A methionine lies amid the helical surface that this minibinder was modelled against, flanked by nonpolar side chains and, farther out, by polar and acidic ones. It belongs to the target, a protein-tyrosine-phosphatase from Lentisphaera. Nothing was measured: all structures and outcomes below were computed.

Target sequence: MMNILFVCNANSCRSPMAAAFFNHLCTQNKITGVAAVSAGTQAEEGAPASQLAVALMANLGVVIENHISRRVTAEMVSDCEAIFCMEKAQLNELTKDFPEAKEKARLLLTLLDSKLGVEDPVGGDDEMYQQCFLNMMPALAELSDRIIRSR

Starting binder sequence: MRREVRRFYRQIYREYGGHSEQARRVLRFFQRLIDRADDSDDGLQTLLALLEFVEKWLRKRARKRR

The starting binder engaged the target through its second and third helices, with Phe30 and Val54 resting on that methionine, Met137. All replacements were made in the binder.

## Candidate 1: K60Y

The predicted outcome of K60Y for engagement of the target was a loss. Lys60, in helix 3, had grazed the target's Gln131 and Leu134. Tyrosine gave up the positive charge and brushed only Gln131, so its ring apparently found little to rest on.

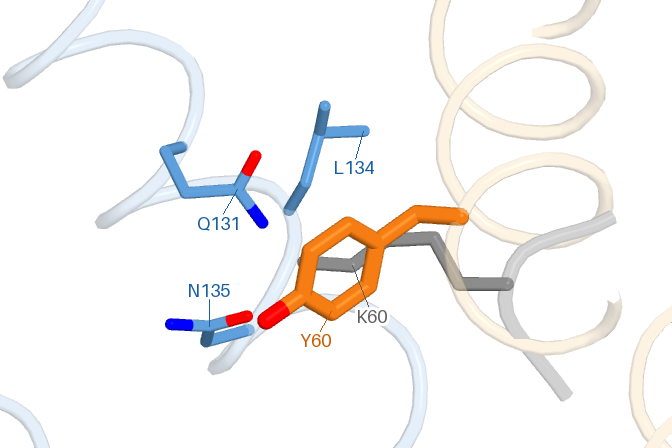
K60Y near the target's Gln131, Leu134 and Asn135, with the old side chain gray, the new one orange and target residues blue. Throughout, dashed lines are the polar contacts of just the one model drawn; only those that persist from model to model count as bonds in the text.

## Candidate 2: R36K

R36K appeared strongly detrimental to predicted binding. Arg36, in helix 2, had lain against the target's Asn29 and hydrogen-bonded to its backbone. The variant could not be placed reliably. Lysine preserves the charge, so arginine's reach and flat hydrogen-bonding group may have mattered.

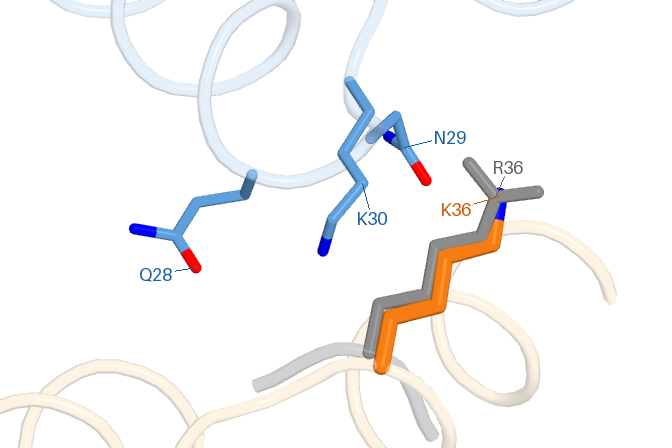
R36K overlaid on the earlier pose, beside the target's Gln28, Asn29 and Lys30.

## Candidate 3: S40D

Relative to the best design so far, S40D was predicted to bind about equally well. Neither serine nor aspartate at this loop position made lasting contact with the target, and the replacement was not kept.

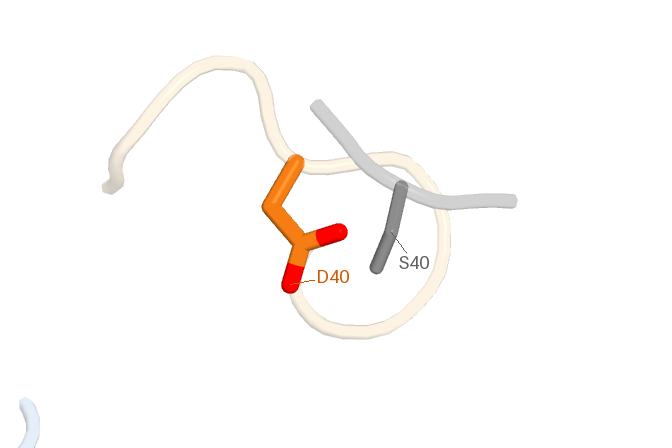
S40D, with no target residue close enough to draw.

## Candidate 4: W57L

W57L was predicted to be detrimental to binding. Trp57, in helix 3, had covered the target's Leu134 and Pro138. With leucine the binder's placement became uncertain, perhaps because the smaller side chain could not span this nonpolar patch.

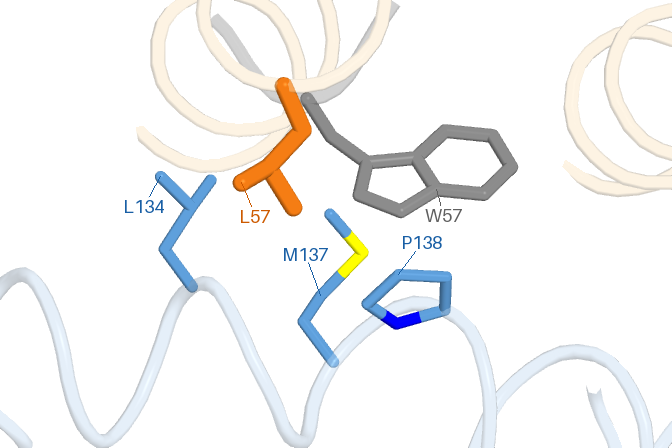
W57L overlaid on the earlier pose, near the target's Leu134, Met137 and Pro138.

## Candidate 5: F30M

For the F30M variant, modelled binding deteriorated. Phe30, in helix 2, had rested on the target's Met137 and Ala141, whereas the variant had no dependable pose. Methionine is also nonpolar, which suggests that the ring's rigid shape contributed.

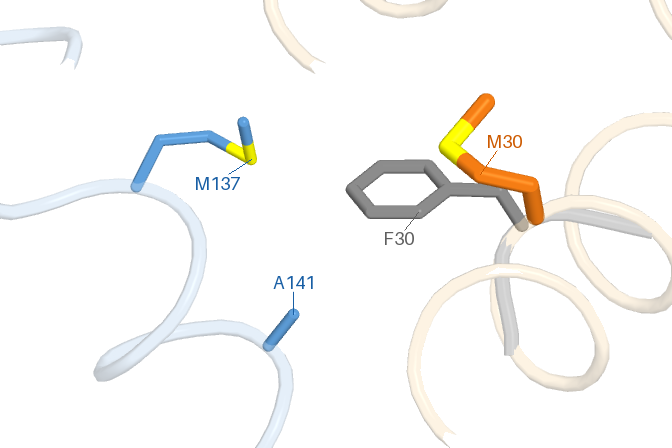
F30M overlaid on the earlier pose, facing the target's Met137 and Ala141.

## Candidate 6: R32A

The computed outcome of R32A was a large loss. Arg32, in helix 2, had formed a salt bridge with the target's Asp145, which alanine cannot do. No convincing pose emerged, suggesting that this charge pair helped locate the helix.

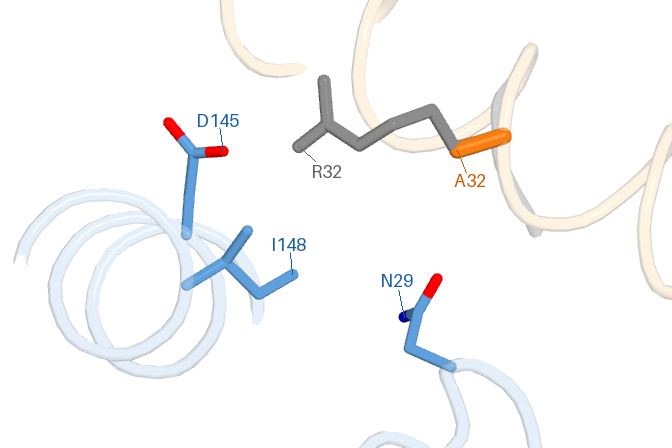
R32A overlaid on the earlier pose, near the target's Asn29, Asp145 and Ile148.

## Candidate 7: F53Y

F53Y appeared highly damaging to predicted binding. Phe53, in helix 3, had nestled among the target's Leu56, Leu60, Gln130, Phe133 and Leu134. The variant's position was unresolved; the added hydroxyl may have been too large or too polar for this mostly hydrophobic pocket.

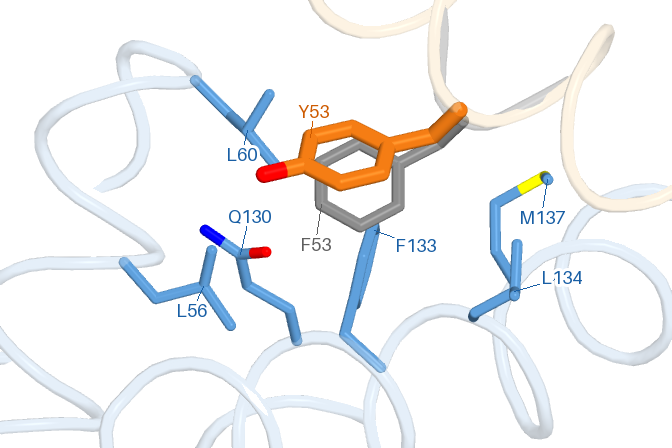
F53Y overlaid on the earlier pose, among the target's Leu56, Leu60, Gln130, Phe133 and Leu134.

## Candidate 8: L50I and K56L

Relative to the best design so far, L50I with K56L was predicted to bind better, and both helix 3 replacements were carried forward. Ile50 retained leucine's contact with the target's Phe21 but not with Phe133. The binder's new Leu56 lay on the target's Leu134, as lysine had, plausibly a better nonpolar match. Neither replacement could be credited separately.

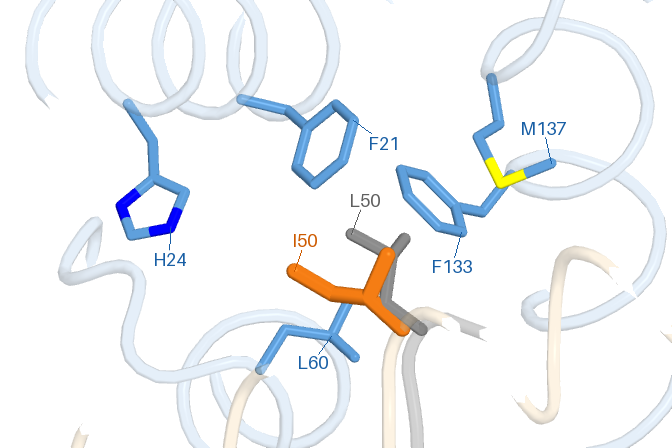
L50I near the target's Phe21, Phe133 and Met137.

## Candidate 9: T46S

T46S was predicted to be greatly beneficial for binding and was carried forward. Thr46, in helix 3, had simply leaned on the target's Leu60. Serine hydrogen-bonded to that residue's backbone and to the target's His24, perhaps because losing a methyl group let the hydroxyl approach. The binder's Ala49 also gained contact with the target's Leu60, and the Arg36 backbone bonded to the target's Lys30, although Phe53 left the target's Leu56.

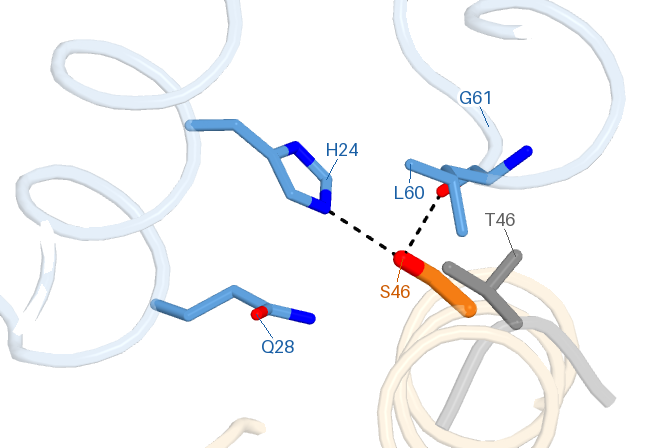
T46S beside the target's His24, Gln28 and Leu60.

## Candidate 10: L33E and W57F

For the variant combining L33E and W57F, modelled binding worsened. Leu33, in helix 2, had packed against the target's Gln28 and Asn29; glutamate instead hydrogen-bonded to Asn29. The binder shifted, and Phe57 met the target's Gln130, Gln131 and Leu134, whereas tryptophan had by now been covering Met137 and Pro138. The binder's Arg25 lost its salt bridge to the target's Glu142.

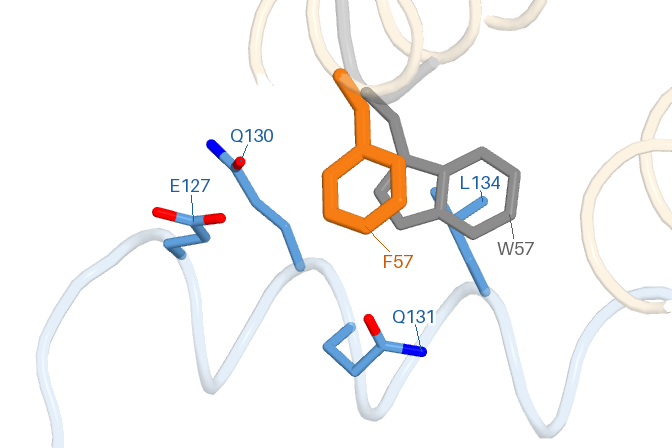
W57F with the earlier binder overlaid on the new pose, near the target's Gln130, Gln131 and Leu134.

## Candidate 11: R36Y and I50L

The predicted outcome of R36Y with I50L was a severe loss. Arg36 had engaged the target's Asn29 and Lys30, and Ile50 its Phe21, but the variant had no trustworthy placement. Leucine had been accommodated at position 50 in the starting binder, making the tyrosine the likelier, though unproven, cause.

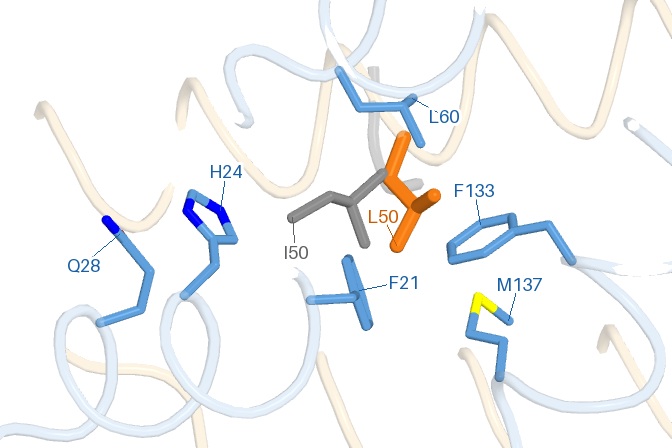
I50L near the target's Phe21, Phe133 and Met137.

## Candidate 12: L33E and R36Q

L33E with R36Q appeared very harmful to predicted binding. The original side chains had together covered the target's Gln28 and Asn29, and the variant could not be positioned with confidence. It traded a nonpolar group for an acid and removed a positive charge, and either change might have been responsible.

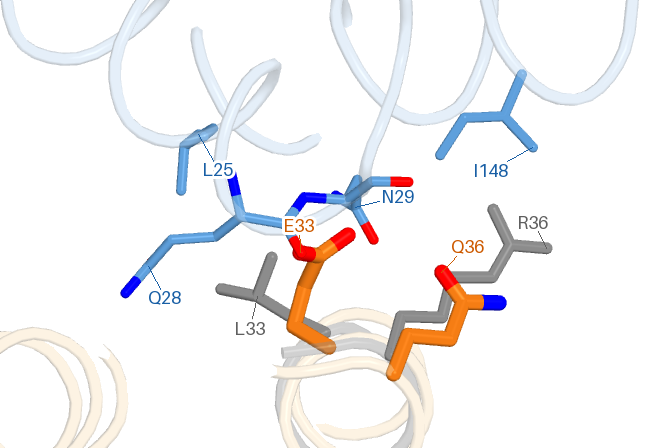
L33E and R36Q overlaid on the earlier pose, near the target's Leu25, Gln28 and Asn29.

## Candidate 13: L33E

Relative to the best design so far, L33E alone was predicted to bind far worse. A hydrogen bond to the target's Asn29 again replaced leucine's packing, and the binder moved. Its Arg25 parted from the target's Glu142, and its Phe29 from Ser144 and Asp145. A carboxylate was probably costly to bury beside the target's Leu25.

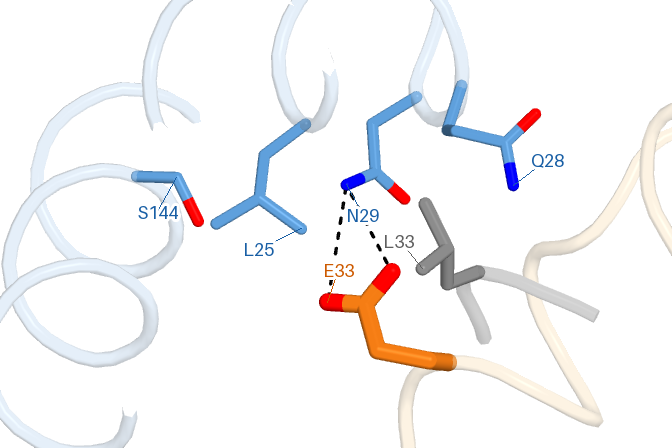
L33E near the target's Leu25, Gln28, Asn29 and Ser144.

## Candidate 14: R36Y and W57F

R36Y with W57F was predicted to be strongly detrimental to binding. Tyr36 rested on the target's Lys30 but lacked both the Asn29 contact and the backbone hydrogen bond of Arg36. Phe57 kept tryptophan's partners on the target, Met137 and Pro138. This pointed toward position 36, although the smaller ring at 57 may have contributed.

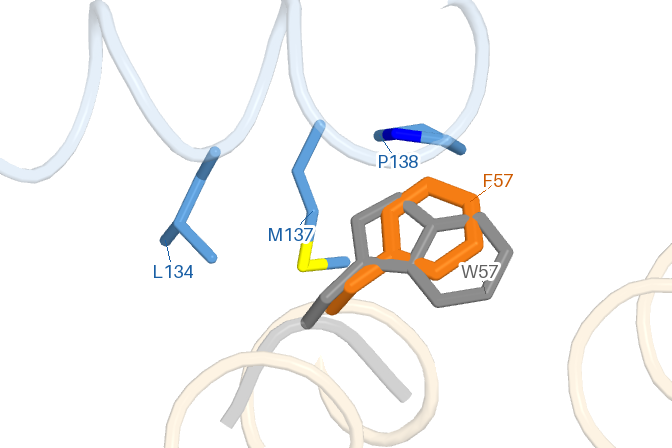
W57F against the target's Leu134, Met137 and Pro138.

## Candidate 15: D39E and G43A

For the variant carrying D39E and G43A, modelled binding persisted almost unchanged, and neither replacement was kept. Loop position 39 made no stable target contact with either acid. In helix 3, the Gly43 backbone had hydrogen-bonded to the target's Gln28, which alanine only grazed, so that bond seemed dispensable.

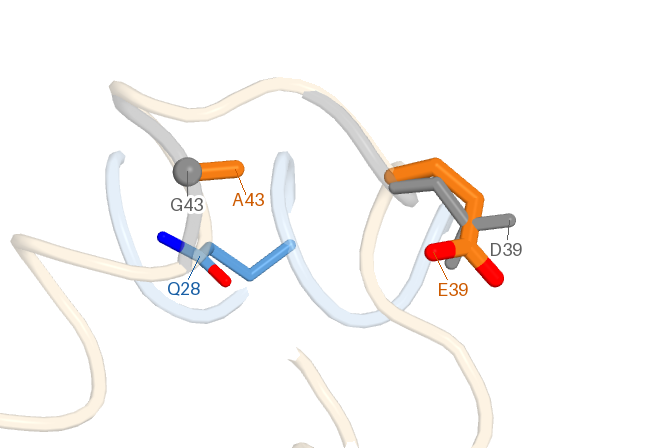
G43A and D39E, with the target's Gln28.

## Candidate 16: F29A

The computed outcome of F29A was a steep loss. Phe29, in helix 2, had spanned the target's Leu25, Ala141, Ser144 and Asp145. Alanine touched only Pro138 in a displaced pose, where the binder's Arg32 took over the target's Glu142 from Arg25. The ring's bulk had probably held the helix in register.

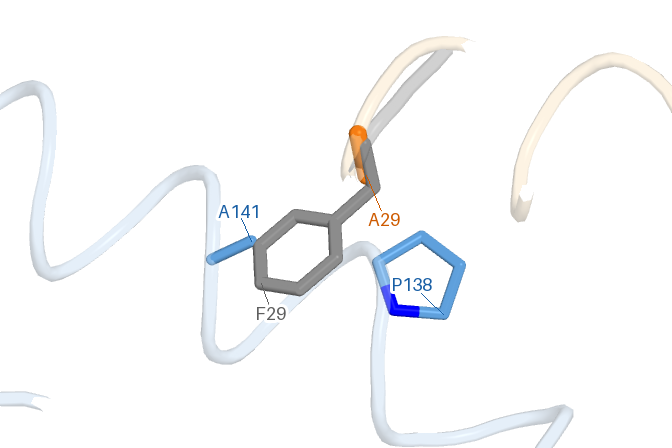
F29A with the earlier binder overlaid on the new pose, near the target's Pro138 and Ala141.

## Candidate 17: L33Y

L33Y appeared inconsequential for predicted binding and was not kept. Tyrosine preserved leucine's contacts with the target's Gln28 and Asn29, reached Leu25 and hydrogen-bonded to His24. The binder's Arg36 lost its backbone bond to the target's Lys30, possibly offsetting these gains. Unlike glutamate, an uncharged ring seemed able to maintain the packing here.

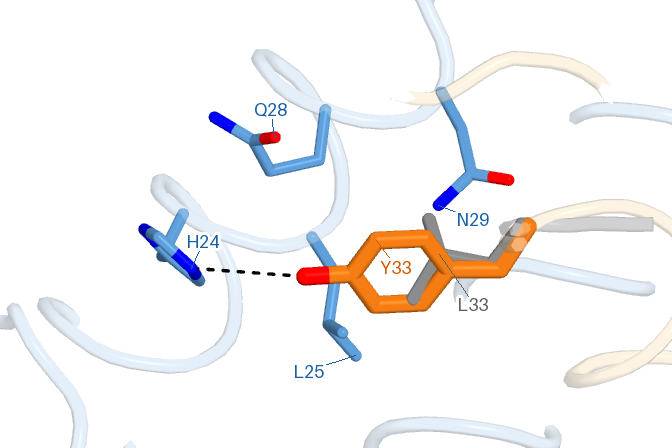
L33Y among the target's His24, Leu25, Gln28 and Asn29.

## The final design and the target's preferences

Candidate 9, carrying T46S, L50I and K56L, was the best overall. It had a confidently modelled interface and was predicted to bind far better than the starting binder.

Final binder sequence: MRREVRRFYRQIYREYGGHSEQARRVLRFFQRLIDRADDSDDGLQSLLAILEFVELWLRKRARKRR

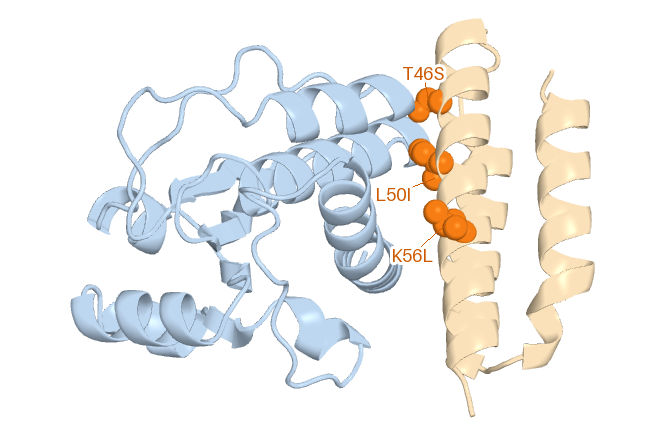
The final complex, with the target pale blue, the binder pale orange and the side chains at T46S, L50I and K56L as orange spheres.

The predictions favored an aromatic core on the binder: Phe29 over the target's Leu25 and Ala141, Phe30 beside Ala141, Phe53 in the pocket between Leu60 and Phe133, and Trp57 over Met137 and Pro138. Isoleucine at binder position 50 and leucine at 56 were favored as a pair, facing the target's Phe21 and Leu134. Position 33 accepted leucine or tyrosine.

Around this core, the predictions favored a small hydroxyl side chain at binder position 46 for the target's His24 and Leu60 backbone, and arginines at 32 and 36 for its Asp145 and Asn29. The binder's Arg25 paired with the target's Glu142 but was never varied, and the loop replacements at 39 and 40 offered no evident gain. The changes to avoid, by these predictions, were shrinking the core rings or trading them for aliphatic chains, placing tyrosine at 53 or 60, putting an acid at 33, and replacing Arg32 or Arg36, in the latter case even with lysine.